The target is a bacterial RNA polymerase sigma-70 subunit, from a family of proteins that direct the polymerase to promoters. The site considered here is mostly helical, with adjoining loops, and mixes hydrophobic and charged side chains.

Target sequence: MSKPRPLQLVKPAPLSDAPDPGSGAARSLLVKAAQRGDVRAFAELVDAYYARCLRFAMHMLANRGDAEEAVQDTFVRVYRALPGYEERESFEPWLFRILANRCRSAGARERRRSEFVEFGEVPERVTGHRHDETFAWREEISRALLALPAEQREAFLMRHVEDLTYDDMAIATGAGISALKMRVKRACDALKIRLTEDRGARRD

The binder is a nanobody (VHH), starting from: QLQLVESGGGLVQAGGSMRLSCAASRNINDYVMGWHRQAPGKQRELVAKIGDKRTGYADSVKGRFTISRDNTKNTVYLQMNSLKVEDTAVYYCAAIEFFSLKIYWGQGTQVTVSS

Here is the predicted structure of the unmutated complex.
């Protein structure tokens, strides 16, 4: 009787940046072991990807708590779906597909809440990075990203921040490559404007 | 790897003017450039920013400060006019690499406005 143990929710990654998951061969071995119910192999996959997933969610969503919840929900869903996943060195885009869907759902809930409670400002600050030198720009970047339509924000982050190829993005989003290139271009054009935009002047 | 070096700070009387410079170690064409400041006991705040064609200013400095860039010299300037005592701070040059969202900071230059 080799039933896997119930998935234990993973704590946030410690202070380090997301580690590379290793070579494609090493990642495929971990994925296959996790598919067979090896809980340690699954934990290693989570450790390898958690910081990247949180970075992506933090850029997609206004609230850190919502981002953390989306990431945790992502790994619960990955765990449940992994037995049926066909490993062809596409684990990363498959993971980001689940993550992006969770971020879209969480973003829709955030927008509905703000309509009812009149959120007037940027949600709670990101904690855990205490270089004063990055603090002021982080709010600017977050505002600019949140002003984009979700599909454009998603495409920009996947391509430029997470360094996914357009082929990987097609897997992750289900969209055609031409549409993804257009989304990235539109996001880039809008971000250039918004990052240089006068805060006070834009608030009529 | 992008290095930013500020200069031009110092002591100035209220009502006076001062110009800060920020020299970049490579061309800055694909960067959003900006100036931030940090007064004693306060958080670092954005003062001014400049992209390709557009500028933006904090409300507290609008009309008094002007940001500009000279891409041929890889330099960004902050012209500060009608200085007030509350403008006293360490001023930092900053850059966002547009496509990576990576942020670079200078070491800062002190500006002190005396009454």
């Amino acid at each position: 009787m080799s039933k896997p143990r119930p998935l234990q929710l993973v704590k946030p990654a410690p202070l380090s940046d997301a580690p590379d998951p290793g070579s494609g061969a090493a990642r495929s071995l971990l994925v296959k072991a996790a598919q067979r119910g090896d809980v340690r192999a699954f934990a290693e996959l989570v450790d390898a990807y958690y910081a990247r997933c949180l970075r992506f969610a933090m850029h997609m969503l206004a609230n850190r708590g919502d981002a953390e919840e989306a990431v945790q929900d992502t790994f619960v869903r990955v765990y449940r779906a992994l037995p049926g996943y066909e490993e062809r060195e596409s684990f990363e885009p498959w993971l980001f597909r689940i993550l992006a869907n969770r971020c879209r759902s969480a973003g829709a809930r955030e927008r509905r809440r703000s309509e009812f409670v009149e959120f007037g400002e940027v949600p709670e600050r990101v904690t855990g990075h205490r270089h004063d030198e990055t603090f002021a720009w982080r709010e600017e970047i977050s505002r600019a990203l949140l002003a984009l339509p979700a599909e454009q924000r998603e495409a920009f982050l996947m391509r430029h921040v997470e360094d996914l190829t357009y082929d990987d993005m097609a897997i992750a989003t289900g969209a055609g490559i031409s549409a993804l290139k257009m989304r990235v271009k539109r996001a880039c054009d809008a971000l250039k404007i918004r990052l240089t935009e006068d805060r006070g002047a834009r608030r009529d | 790897q992008l290095q930013l070096v500020e200069s031009g700070g110092g002591l100035v009387q209220a009502g006076g003017s001062m110009r800060l410079s920020c020299a970049a170690s490579r061309n800055i064409n694909d960067y959003v450039m900006g100036w931030h400041r940090q007064a004693p006991g306060k958080q670092r705040e954005l003062v001014a920013k400049i992209g390709d064609k557009r500028t933006g200013y904090a409300d507290s400095v609008k009309g008094r400060f002007t940001i500009s860039r000279d891409n041929t010299k890889n330099t960004v300037y902050l012209q500060m006019n009608s200085l007030k005592v509350e403008d006293t701070a360490v001023y930092y040059c900053a850059a966002i690499e547009f496509f990576s969202l990576k942020i670079y900071w200078g070491q800062g230059t002190q500006v002190t406005v005396s009454s």

Residues are numbered sequentially along each chain, not by an antibody scheme. All structures and binding outcomes here are computational estimates, and none has been measured.

## Variant 1: I103E

Q: What does I103E, an acidic substitution in CDR3, do to the starting design?

A: Predicted binding is about the same, so the start remains the running best. Neither design can be placed reliably on the target, leaving no contacts to compare.

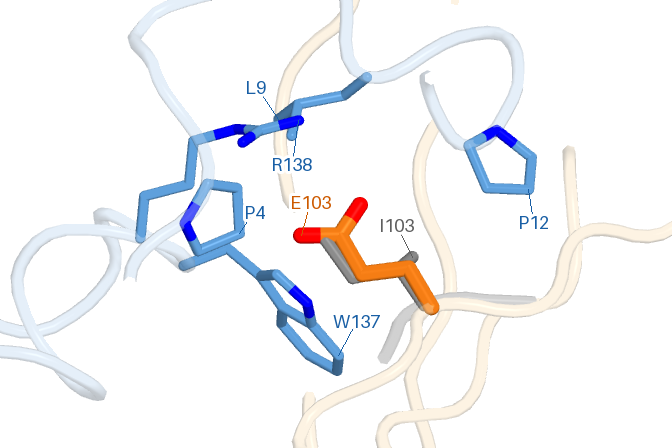
I103E is shown with the old binder laid onto the new pose, the old side chain in gray, the new in orange, and target P4, L9, P12, W137 and R138 in blue. The close-ups each come from a single predicted structure, whose polar contacts are dashed; only those that persist from model to model count as bonds in the text.

## Variant 2: I96V

Q: How does shortening a CDR3 side chain with I96V compare with the start?

A: The variant is less likely to bind, by the model, and is dropped. Valine keeps isoleucine's branching with one carbon fewer, but both poses are uncertain, so contacts cannot explain the loss.

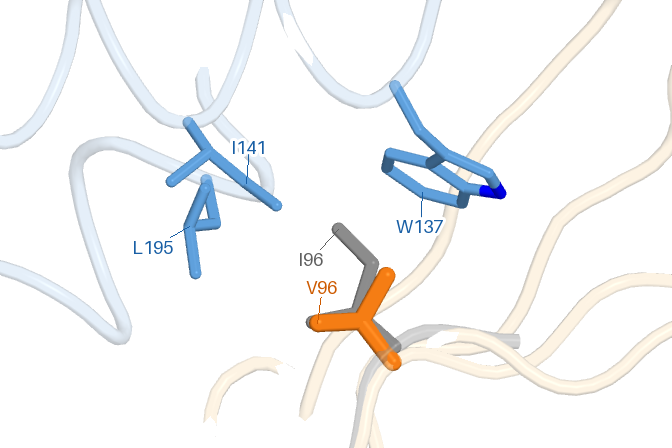
I96V is shown with target W137, I141 and L195.

## Variant 3: K102E

Q: What follows from reversing a CDR3 charge with K102E?

A: The predicted gain is large, and this becomes the running best. The nanobody now has a well-defined pose, yet E102 makes no lasting contact with the target. The benefit may be indirect, through overall charge or the shape of the loop.

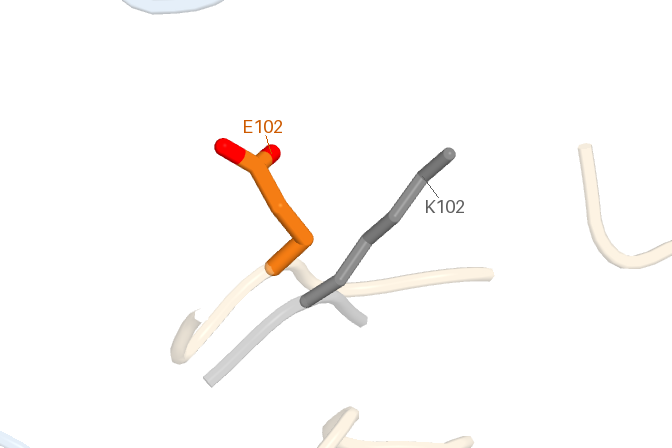
K102E is shown with no target residue near enough to draw.

## Variant 4: I103E

Q: With K102E in place, how does I103E fare?

A: It brings a large predicted loss and is set aside. In the running best, binder I103 rests against target W137, R138 and I141, whereas glutamate leaves the pose uncertain. A charge probably suits this largely hydrophobic contact poorly, even with an arginine nearby. In variant 1, there may have been no settled interface to lose.

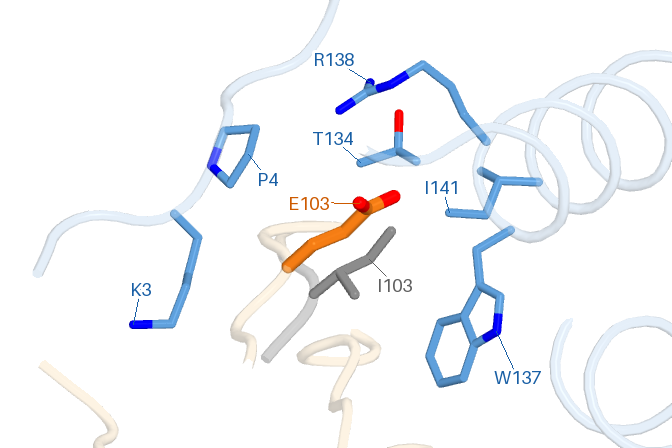
I103E is shown with target K3, P4, T134, W137, R138 and I141.

## Variant 5: F99Y

Q: What is the effect of F99Y, which adds a hydroxyl to a CDR3 ring?

A: By the model, the variant is more likely to bind, and F99Y joins K102E in the running best. Both rings lie against target H160. Tyrosine's polar tip may suit a histidine neighbour, though the unchanged contact does not establish why it helps.

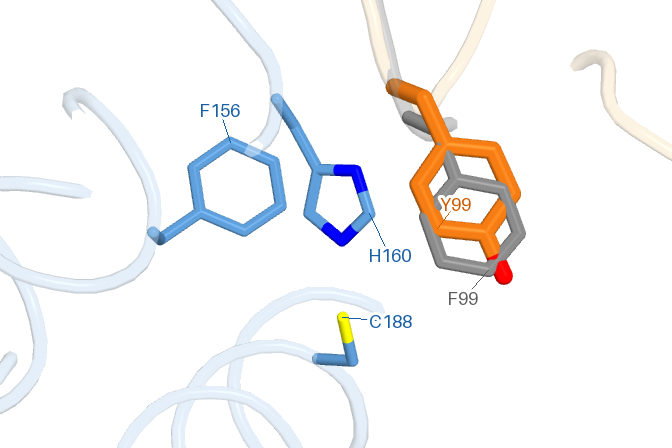
F99Y is shown with target F156, H160 and C188.

## Variant 6: L101Y

Q: What happens when L101Y places a tyrosine further along CDR3?

A: The result is a large predicted loss, so L101 stays. This leucine nestles among target H59, I141, L145, F156 and V161, and with tyrosine no dependable pose emerges. The mostly hydrophobic pocket probably cannot accommodate a longer, rigid side chain with a polar end.

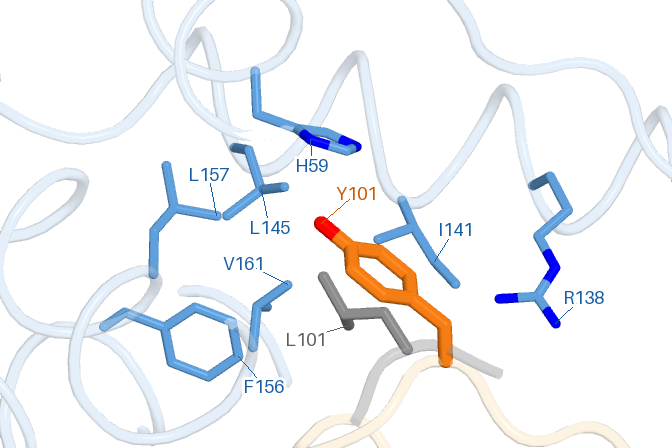
L101Y is shown with target H59, R138, I141, L145, F156, L157 and V161.

## Variant 7: I96Y

Q: How does the aromatic CDR3 substitution I96Y compare with the running best?

A: It is far less likely to bind, by the model, and is not kept. Binder I96 sits against target W137 and I141, while the tyrosine variant has no reliable placement. The ring is plausibly too bulky for this space.

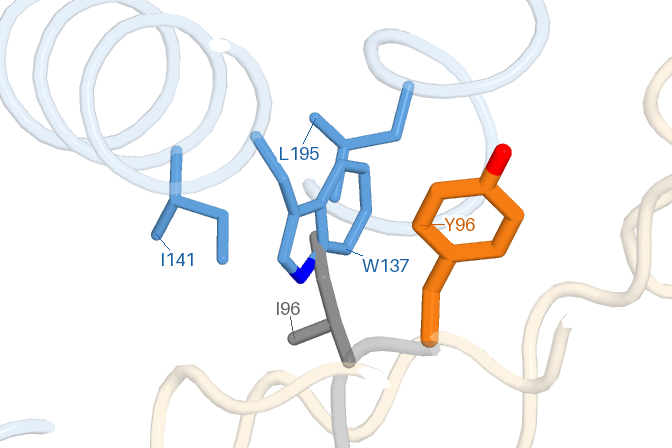
I96Y is shown with target W137, I141 and L195.

## Variant 8: I96L

Q: What about I96L, which exchanges the same isoleucine for its isomer?

A: This too is a large predicted loss, and I96 stays. Leucine still meets target W137 and I141 and adds L195, but the pose shifts, with binder V32 now touching target W137. Added contacts need not mean a better fit. Together with the valine and tyrosine results, this suggests that isoleucine's exact shape matters.

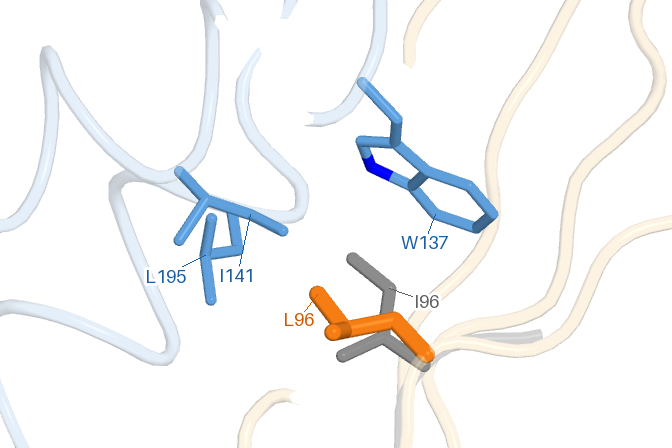
I96L is shown with target W137, I141 and L195.

## Variant 9: V32L

Q: What does lengthening a CDR1 side chain with V32L do?

A: The model rates the variant much less likely to bind, so V32 is retained. Valine contacts target L195 and T196, whereas leucine contacts W137 and L195. The nanobody shifts, losing the backbone hydrogen bond between its G56 and target T196 and the packing of its W105 against target W137. The longer side chain seems to push the surfaces out of register.

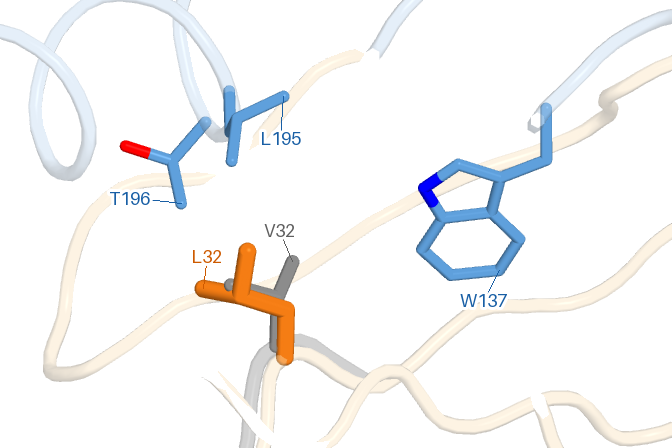
V32L is shown with target W137, L195 and T196.

## Variant 10: G51L

Q: How does the design respond to G51L, which gives a CDR2 glycine a side chain?

A: There is a predicted gain, making G51L+F99Y+K102E the running best. Glycine only grazes target T196, while leucine lies against target K192, probably along its hydrocarbon stretch.

Elsewhere, binder R54 and K62 gain contacts with target T196 and D198, respectively, and binder Y57 forms a backbone hydrogen bond with target R199. Binder F98 loses contact with target F156, a cost that the new contacts appear to outweigh.

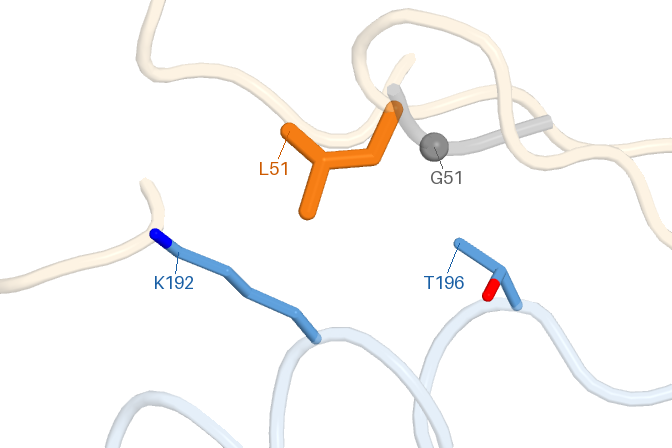
G51L is shown with target K192 and T196.

## Variant 11: Y57T

Q: What comes of Y57T, which trades a CDR2 ring for a small polar side chain?

A: Predicted binding is essentially unchanged, and the running best keeps Y57. Threonine preserves the backbone hydrogen bond to target D198 but not the one with R199. Because this position interacts through its main chain, the ring may matter little.

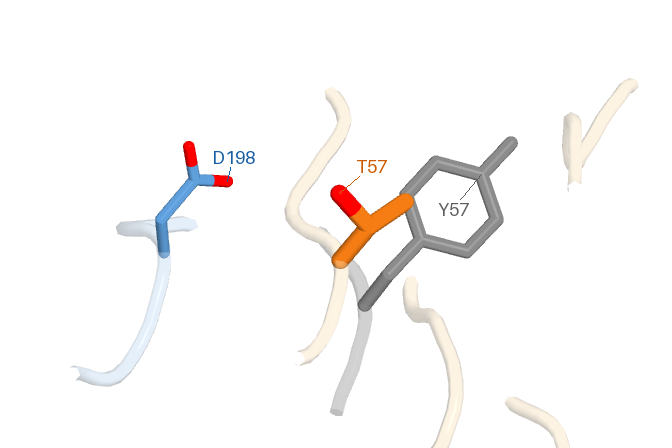
Y57T is shown with target D198.

## Variant 12: E97Q

Q: How does neutralizing a CDR3 charge with E97Q affect the design?

A: It is about as likely to bind, by the model, and E97 stays. Neither side chain engages the target consistently. Binder K49 is no longer close to the like charge of target R143, but binder L101 loses contact with target I141. These effects may be minor or may cancel.

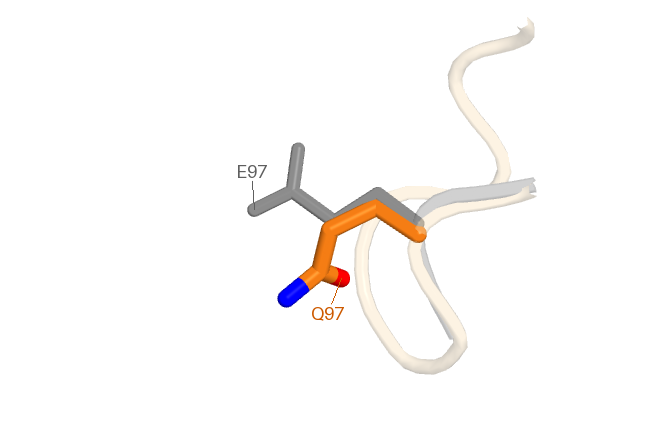
E97Q is shown with no target residue near enough to draw.

## Variant 13: A95W

Q: What happens with A95W, near the start of CDR3?

A: A large predicted loss follows, and the substitution is dropped. Alanine only brushes target W137, and tryptophan leaves the nanobody without a clear pose. A light contact need not signal free space, and the large ring may disturb the base of the loop.

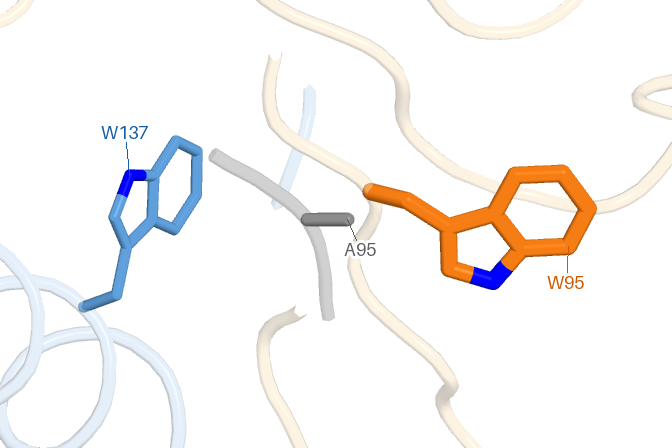
A95W is shown with target W137.

## Variant 14: A95F

Q: How does a different ring, A95F, fare at that position?

A: It also makes binding far less likely, by the model, so A95 remains. Phenylalanine, like alanine, hardly touches target W137. Binder A94 gains a backbone hydrogen bond to target W137, and binder F98 regains target F156. However, binder Q43 stops packing against target R130, and binder Y57 loses its backbone bond with target R199. Bulk here seems to rearrange the interface without adding useful packing of its own.

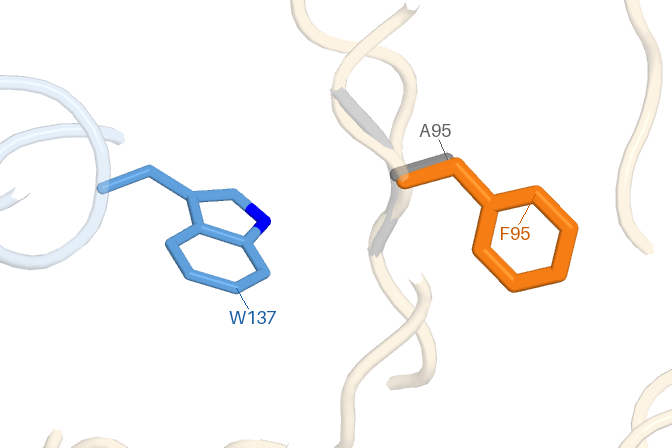
A95F is shown with target W137.

## Variant 15: I96R

Q: What does a positive charge in CDR3, from I96R, do?

A: The predicted loss is large, and the running best is unchanged. Isoleucine's contacts with target W137 and I141 give way to an unresolved pose. Arginine probably combines a shape mismatch, as inferred for the other substitutions here, with the cost of burying a charge.

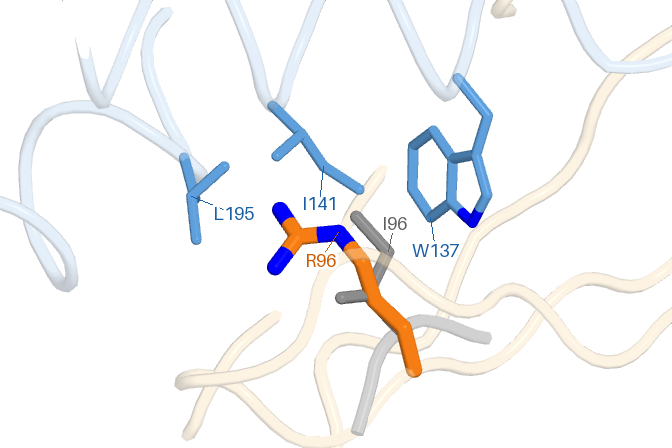
I96R is shown laid onto the earlier design's pose, with target W137, I141 and L195.

## Variant 16: K49E

Q: What is the result of reversing a CDR2 charge with K49E?

A: By the model, the variant is far less likely to bind, and K49 is kept. The lysine lies against target W137, L195 and T196, forms a salt bridge with E140, and hydrogen-bonds to the backbone of L195 and E197. With glutamate, the pose becomes uncertain. Although the reversal might relieve repulsion from nearby target R143, glutamate would probably repel E140 and cannot donate those hydrogen bonds.

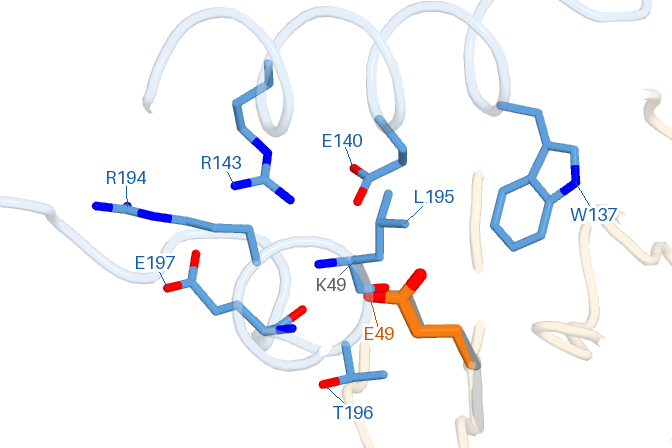
K49E is shown laid onto the earlier design's pose, with target W137, E140, R143, R194, L195, T196 and E197.

## What this target wants

The best design overall is G51L+F99Y+K102E, a large predicted gain over the start, with a confidently modelled interface.

Final sequence: QLQLVESGGGLVQAGGSMRLSCAASRNINDYVMGWHRQAPGKQRELVAKILDKRTGYADSVKGRFTISRDNTKNTVYLQMNSLKVEDTAVYYCAAIEFYSLEIYWGQGTQVTVSS

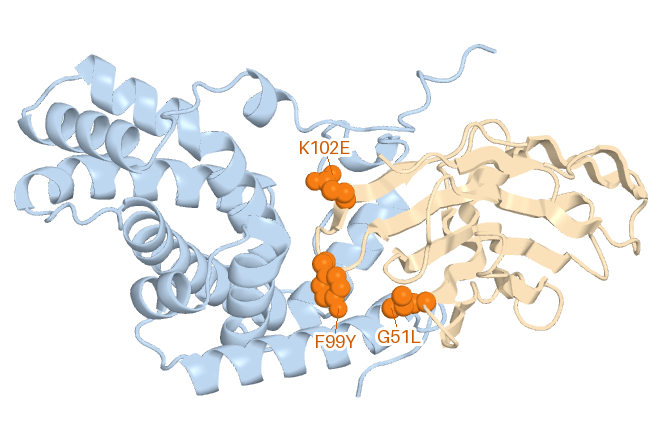
The whole final complex is shown with the target in pale blue, the binder in pale orange, and the side chains that differ from the start as orange spheres.

The predictions favor a closely fitted hydrophobic CDR3. Binder I96 and I103 cover target W137 and I141, L101 fills the pocket around target L145, F156 and V161, and F98 lies along target C188, L191, K192 and L195. Binder framework residues H36, L46 and W105 also surround target W137.

In CDR2, the predictions favor lysine at 49 to pair with target E140 and the nearby backbone, and leucine over glycine at 51. Binder G56 and Y57 supply backbone hydrogen bonds, while R44 and K62, which no variant tests, form salt bridges with target E133 and D198. In CDR3, tyrosine is preferred to phenylalanine at 99, and glutamate to lysine at 102 despite its lack of a steady contact.

Y57T and E97Q appear tolerated. The predictions argue against large rings at binder positions 95, 96 and 101, arginine at 96, and glutamate at 49 or 103. Even the conservative substitutions V32L, I96V and I96L bring predicted losses, suggesting that this site needs matching shape as well as hydrophobicity.